How does a small protein hold on to a surface where greasy side chains sit right beside charged ones? That is the problem posed by this site on a polynucleotide kinase (PNKP) phosphatase domain-containing protein from Actinomycetota. Its helices, strands and loops offer valines and leucines to cover, mixed with glutamates and arginines that are costly to take out of water without a partner.

The target sequence: MTDGAAPQGDRPPGVAVLDLDGVLADTRHRLHHVAGGRPRWAAFFAAAKDDPVHPEGRAVVEEVLARGLDVVYLSGRPERTAAATRAWLLRHDLPDAPLLLRADDDRRPATAVKIAHLRRLARRARVVVLVDDDPAVVTAVRALRPPLAASVLHATWQPRDDATDRGQHGTGRT

The starting design, a 69-residue minibinder: MKKIKVKAYFTEFDASSEEEVKKKVEEWFKERGYDPDSPNVVYEIKKGDDDPDTGIIHYLLIFVYREEE

The two are predicted to dock like this:
């Protein structure tokens, strides 16, 4: 395939990359598990099944789909939470789409985990937008040269505090 | 129990300068009654690639609005 020579209907996918925690998933009810000196990571991630959906995140998903973009979820959640996370997405009628998570033994900051995923994704797809609430991630991705995403939307609809930062940057170890 | 009205838009513009895109975005907000300085608004404007033949630049507005009742 040169574009003019071969396949009908082929085009590079346009992809919207969507964070979960703080964007789609309202984590505030479970932050107490990781506040303080002895975080309870197992309880924190187990409670994610009960997260409400942020209506702002749902509206973004609806617009992404209306514009014909593919969805990819990108989260600092550990891979061991994948099944519960997919069940949560299904229960809330959110798209069944690829879910890029933190390997259970990956102890890097969320920025490093997410940028590694974005770099791999950008080799095979055009990333139109990254939506993320973590200011460290937003700043780091916006600074990349060459860019890995055409645009970055800083989602500010969930207020952040120290427990939010811990929950999103934690490796699930005490 | 709060009721929240939420809208999201991905809107494209063609423009030949930063000044032109700013004006088009301001007009877009005015037409819809949105205040870009409102705490109810989150948005981003992203410059795409220039067209080297025409000098026209493709811009994308990503906009999320929320309102509590």
């Amino acid at each position: 395939m040169t574009d003019g020579a071969a396949p009908q209907g082929d085009r590079p996918p346009g992809v919207a990359v969507l964070d979960l925690d703080g964007v789609l998933a309202d984590t505030r009810h479970r932050l107490h598990h990781v506040a303080g000196g002895r975080p309870r990571w197992a309880a924190f991630f187990a409670a994610a099944k009960d997260d409400p959906v942020h209506p702002e995140g749902r509206a973004v998903v609806e617009e992404v789909l209306a514009r014909g973009l593919d969805v990819v979820y990108l989260s600092g959640r550990p891979e061991r939470t994948a099944a519960a996370t997919r069940a949560w997405l299904l229960r809330h009628d959110l798209p069944d789409a690829p879910l890029l998570l933190r390997a259970d033994d990956d102890r890097r900051p969320a920025t490093a985990v997410k940028i590694a995923h974005l770099r791999r994704l950008a080799r095979r797809a055009r990333v139109v937008v990254l939506v993320d609430d973590d200011p460290a991630v937003v700043t780091a991705v916006r600074a990349l040269r060459p860019p890995l995403a055409a645009s970055v939307l800083h989602a500010t609809w969930q207020p952040r505090d120290d427990a939010t930062d811990r929950g999103q940057h934690g490796t699930g170890r005490t | 129990m709060k009721k929240i009205k939420v809208k999201a838009y991905f809107t494209e513009f063609d423009a030949s300068s930063e000044e032109e895109v700013k004006k088009k975005v301001e007009e877009w907000f005015k037409e819809r009654g949105y205040d870009p300085d409102s705490p109810n608004v989150v948005y981003e404007i992203k410059k795409g690639d220039d067209d080297p033949d025409t000098g026209i630049i493709h811009y994308l507005l990503i906009f999320v609005y929320r309102e509590e009742e």

Each candidate below is made from the running best and compared with it. All structures and outcomes are computed, so statements about binding describe predicted interface quality, untested by experiment.

## Candidate 1: two rings on the first strand

What happens with K7->F/A8->H, which puts rings at neighbouring positions on the binder's first strand?

Result: A predicted loss. Neither the starting design nor this candidate can be placed reliably on the target, so there are no contacts to compare. The pair removes a positive charge and enlarges a small residue, and the two effects cannot be separated.

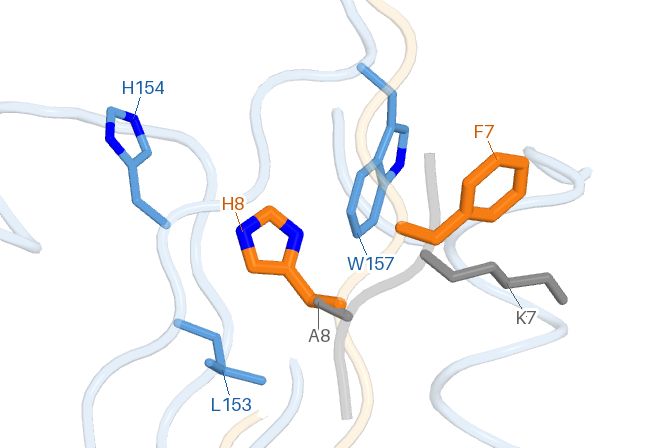
K7->F/A8->H near target L153, H154 and W157, with the old binder overlaid on the new pose, old side chains in gray, new ones in orange and target residues in blue. Dashes in these pictures mark polar contacts in a single prediction; a bond that most other predictions lack is treated as absent in the text.

## Candidate 2: methionine at 66

Does R66->M, on the binder's third strand, make a difference?

Result: Predicted affinity is lower. Methionine keeps a long, flexible chain but gives up arginine's charge and hydrogen-bond donors. The binding mode is uncertain with either residue, so contacts cannot tell us which property matters.

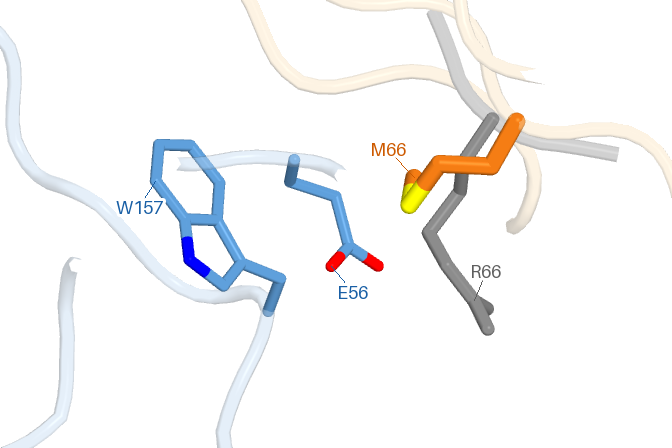
R66->M with target E56 and W157.

## Candidate 3: tyrosine at 4

How does the binder respond to I4->Y, early in its first strand?

Result: The prediction is essentially unchanged, and the change is not kept. Trading a branched hydrocarbon for an aromatic ring with a hydroxyl still leaves the binder without a well-defined place on the target.

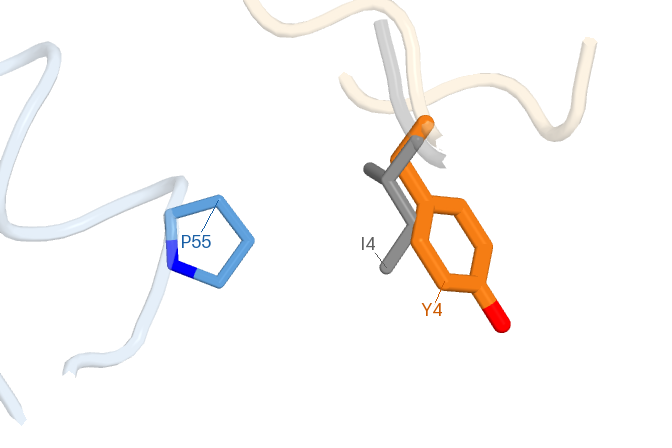
I4->Y beside target P55.

## Candidate 4: leucine at 44

What if E44->L swaps an acid on the binder's second strand for a hydrophobic side chain?

Result: The candidate is inferior by the score. Leucine can cover nonpolar surface but cannot pair with a positive charge as glutamate can. That could be the cost, though neither design docks convincingly enough to show it.

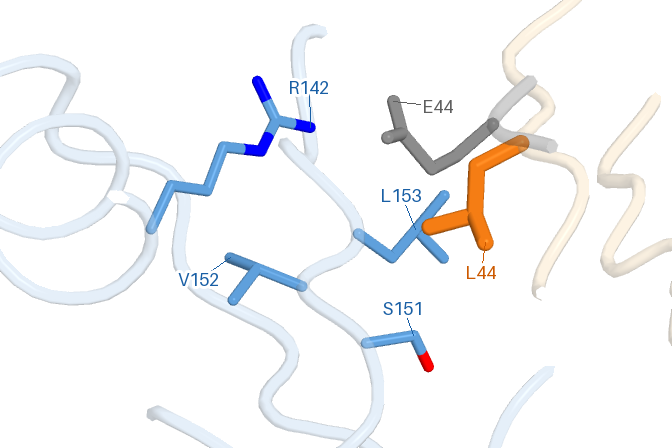
E44->L among target R142, S151, V152 and L153.

## Candidate 5: aromatics on the second strand

What comes of V42->Y/Y43->W, which enlarges two adjacent binder residues?

Result: Predicted affinity falls. Neighbours in a strand usually point to opposite faces of the sheet, so this pair could affect both the binder's surface and its core. With the complex still poorly defined, neither change can be singled out.

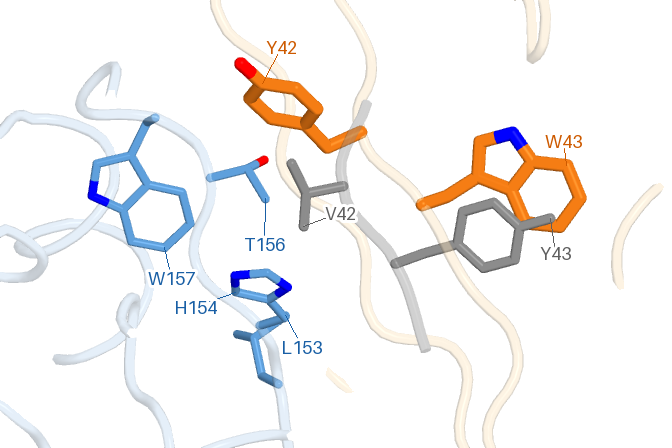
V42->Y/Y43->W with target L153, H154, T156 and W157.

## Candidate 6: isoleucine at 8

How does A8->I fare, replacing a methyl group on the binder's first strand with a larger, branched chain?

Result: It brings a predicted loss. Isoleucine generally suits strands better than alanine does, but that tendency does not pay off here. No dependable contacts are available to explain why.

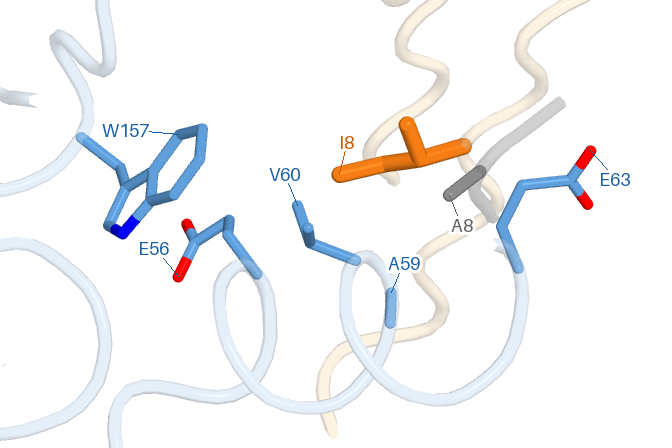
A8->I with target E56, A59, V60, E63 and W157.

## Candidate 7: isoleucine at 6

Does one extra carbon on the binder's first strand, through V6->I, matter?

Result: By the score, this is inferior to the starting design, which remains the running best. Both residues are hydrophobic and branch next to the backbone. Their placement against the target is unresolved, so the loss goes unexplained.

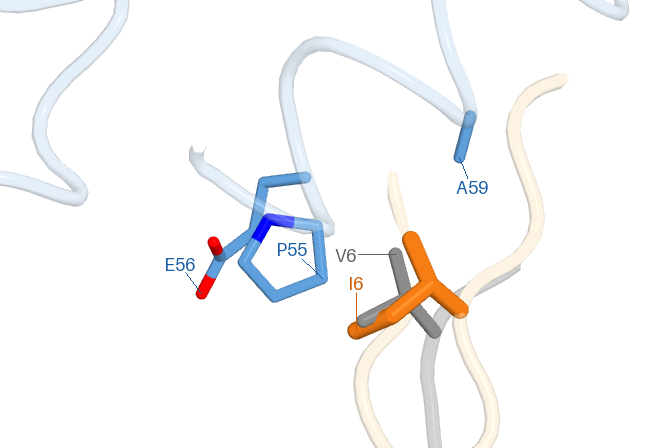
V6->I near target P55, E56 and A59.

## Candidate 8: serine at 46

What does K46->S do, putting a short, neutral side chain in place of a long, positive one on the binder's second strand?

Result: A large predicted gain, and K46->S is carried forward. For the first time, the binder takes up a credible position on the target. Its S46 only grazes target V128, A150 and S151.

Such light contact suggests that the benefit comes mostly from removing lysine. Its length or its charge may have kept the strand from settling against this patch.

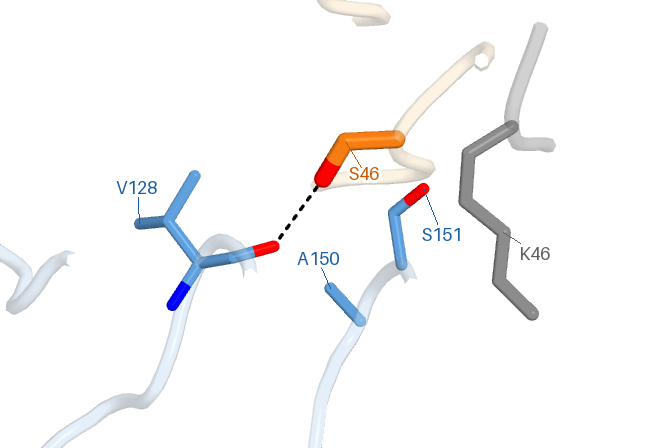
K46->S with target V128, A150 and S151.

## Candidate 9: positions 10 and 58

What follows from F10->L/H58->R, on the binder's first and third strands?

Result: Predicted affinity is much higher, and both changes join K46->S in the running best. Binder F10 lay against target E63, V64, R67 and L69, with a backbone hydrogen bond to R67. The smaller L10 gives up V64, keeps the rest and adds a backbone hydrogen bond to E63. Elsewhere, binder A8 now meets target V60, and binder S46 forms a hydrogen bond with target S151.

Binder position 58 makes no consistent contact with the target as either histidine or arginine. Leucine may let the sheet sit more snugly, but arginine could help indirectly, so the credit belongs to the pair.

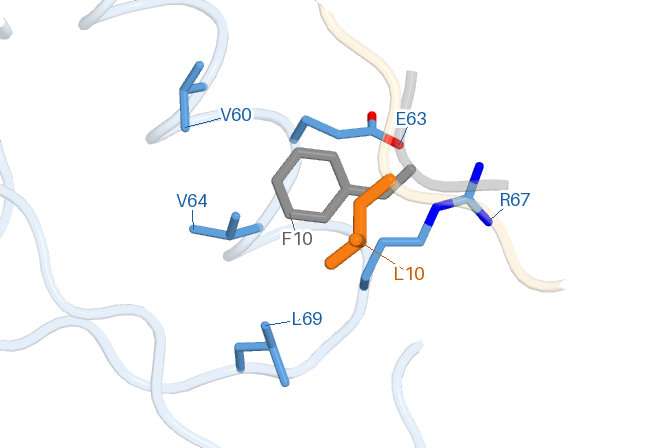
F10->L with target V60, E63, V64, R67 and L69.

## Candidate 10: histidine at 44

How does E44->H, on the binder's second strand, compare with the running best?

Result: The two are about level by the score, so E44 stays. The glutamate forms a salt bridge with target R142 and rests against L153. Histidine makes a hydrogen bond to R142 instead and lies against R142, V152 and L153, while binder V6 picks up target A59. The wider packing plausibly makes up for the lost charge pair. Both residues can offer arginine a polar partner, which the leucine tried on the starting design could not.

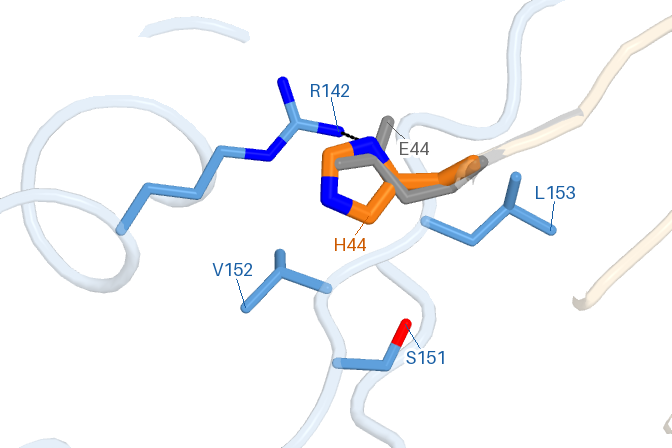
E44->H among target R142, S151, V152 and L153.

## Candidate 11: glutamate at 10

What is the effect of L10->E, which brings a negative charge to the binder's first strand?

Result: A large predicted loss. L10 nestled against target E63, R67 and L69 and made backbone hydrogen bonds to the first two, but with glutamate the binder no longer has a reliable placement. An acid might seem a good match for R67, yet it would also sit near acidic E63 and nonpolar L69. Repulsion and the cost of burying a charge are likely explanations.

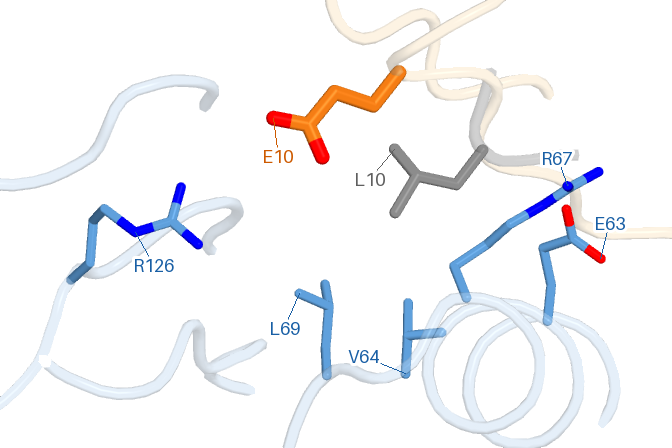
The L10->E variant overlaid on the earlier design's pose, with target E63, V64, R67, L69 and R126.

## Candidate 12: phenylalanine at 6

Where does V6->F lead, with an aromatic ring replacing valine on the binder's first strand?

Result: The candidate is far inferior by the score. F6 touches target P55 and E56, just as valine did, so the added bulk finds no new partner. Meanwhile, binder I4 loses its contact with P55, and binder R66 loses its contact with E56. The ring appears to prop this part of the sheet away from the target helix.

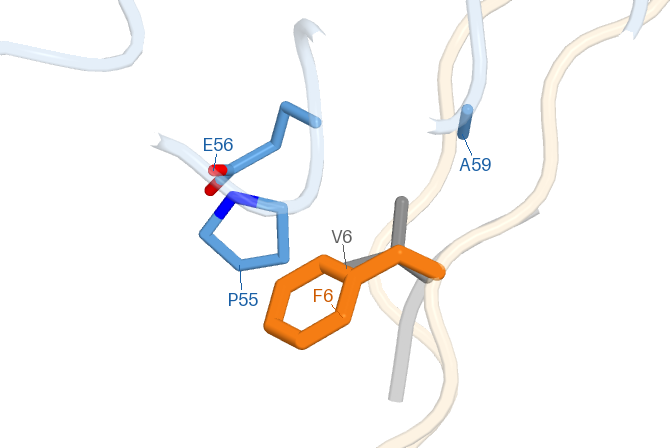
V6->F near target P55, E56 and A59.

## Candidate 13: valine at 8

What about A8->V, a modest enlargement on the same binder strand?

Result: Predicted affinity holds about steady, and alanine is retained. Valine keeps alanine's contacts with target A59 and V60 and also reaches E63, while binder V6 gains A59. There seems to be room for valine, but touching more residues does not automatically improve a design.

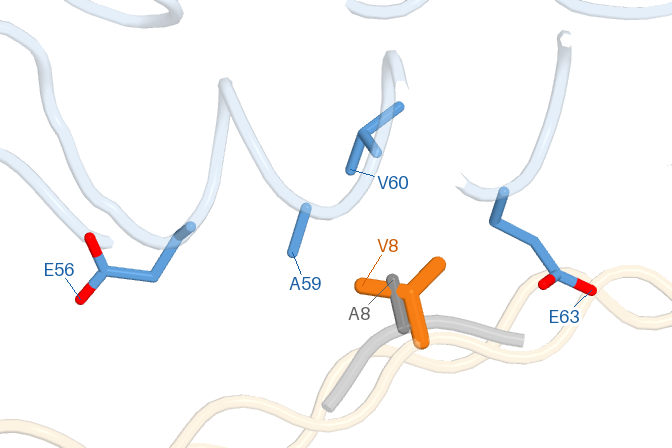
A8->V with target E56, A59, V60 and E63.

## Candidate 14: positions 42 and 44

How does the pair V42->T/E44->H perform on the binder's second strand?

Result: Predicted affinity is lower. T42 keeps valine's contact with target L153 and adds a hydrogen bond to target T156. H44 again trades the salt bridge with target R142 for a hydrogen bond, and lies against R142, V152 and L153.

Since E44->H alone was neutral, suspicion falls on V42->T, at least in this combination. Threonine has a hydroxyl where valine has a methyl, and its new bond may not repay the cost of putting a polar group beside a leucine.

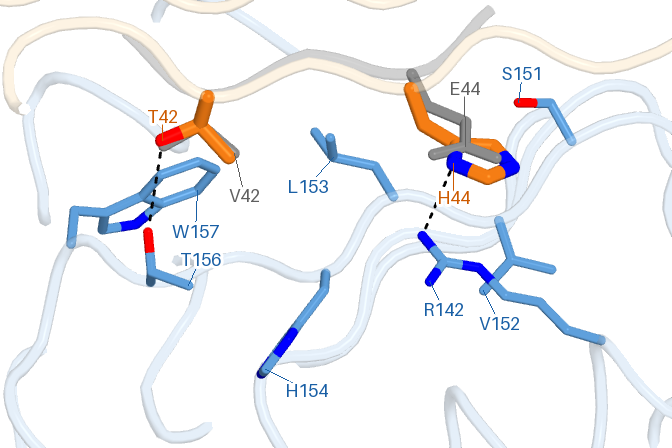
V42->T/E44->H with target R142, S151, V152, L153, H154, T156 and W157.

## Candidate 15: positions 10 and 47

What happens when L10->F/K47->E restores the binder's original phenylalanine and reverses a charge on its second strand?

Result: The pair gives a predicted loss, which the contacts do not readily explain. F10 keeps leucine's packing with target E63, R67 and L69 and adds V128. It also keeps both backbone hydrogen bonds, so the one to E63 is not unique to leucine. Binder residue 47 only brushes target A150 with either charge. Either change, or both, could be responsible.

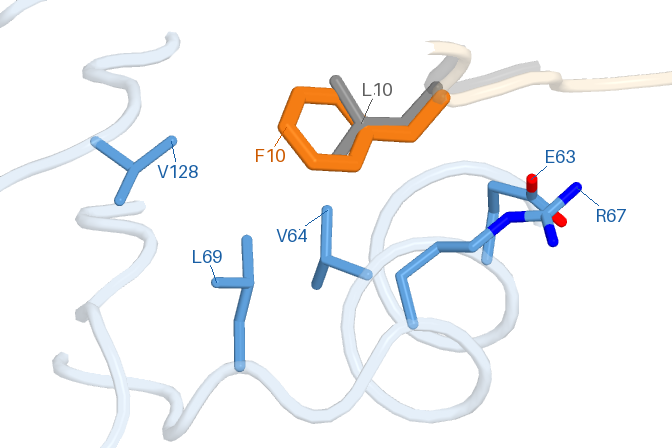
L10->F with target E63, V64, R67, L69 and V128.

## Candidate 16: positions 10 and 60

What does L10->E/L60->N do, turning leucines on the binder's first and third strands into polar residues?

Result: Predicted affinity is far lower. L10 covered target E63, R67 and L69, and L60 leaned on target V128, whereas the new candidate has no trustworthy binding mode. L10->E already had this effect alone, so the candidate says little about asparagine at 60.

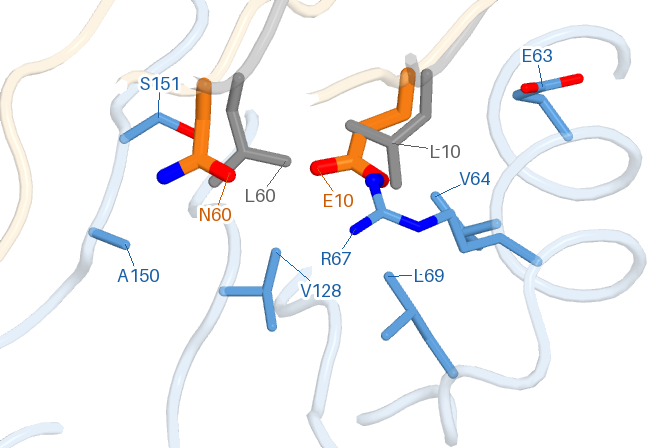
L10->E/L60->N with target E63, V64, R67, L69, V128, A150 and S151.

## What this target wants

The best design overall is candidate 9, carrying F10->L/K46->S/H58->R. It is far superior to the start by the score, and its interface is predicted with confidence.

Its sequence: MKKIKVKAYLTEFDASSEEEVKKKVEEWFKERGYDPDSPNVVYEISKGDDDPDTGIIRYLLIFVYREEE

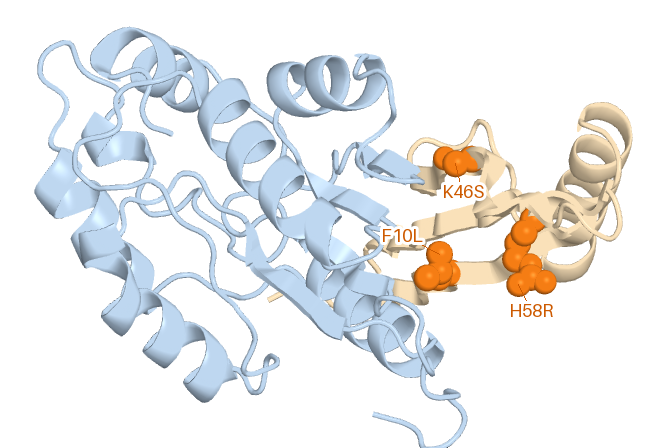
The whole final complex, with the target in pale blue, the binder in pale orange and the side chains changed by F10->L/K46->S/H58->R as orange spheres.

The predictions favor three binder strands presenting mostly compact, nonpolar side chains. On the first, I4, V6 and A8 follow the target helix across P55, E56, A59 and V60. Valine is preferred at 6, and alanine or valine serves at 8. Binder L10 supplies an uncharged surface against target E63, R67 and L69, along with backbone hydrogen bonds.

On the second strand, the predictions favor nonpolar V42 against target L153, a polar partner for target R142 at position 44 (glutamate or histidine), and a small serine at 46 that can hydrogen-bond to target S151.

The third strand completes the modelled interface, with binder L60 on target V128, I62 on V129 and L153, and binder V64 and R66 on target E56 and W157. Preferences here are less well explored, although arginine at 66 outperformed methionine in the starting design.

The predictions argue most strongly against lysine at binder position 46, glutamate at 10 and phenylalanine at 6. More tentatively, they disfavor threonine at 42 and, in the starting design, leucine at 44 or isoleucine at 6 or 8. Across this site, they favor side chains that fit the available space and match its polarity over ones that simply add bulk or contacts.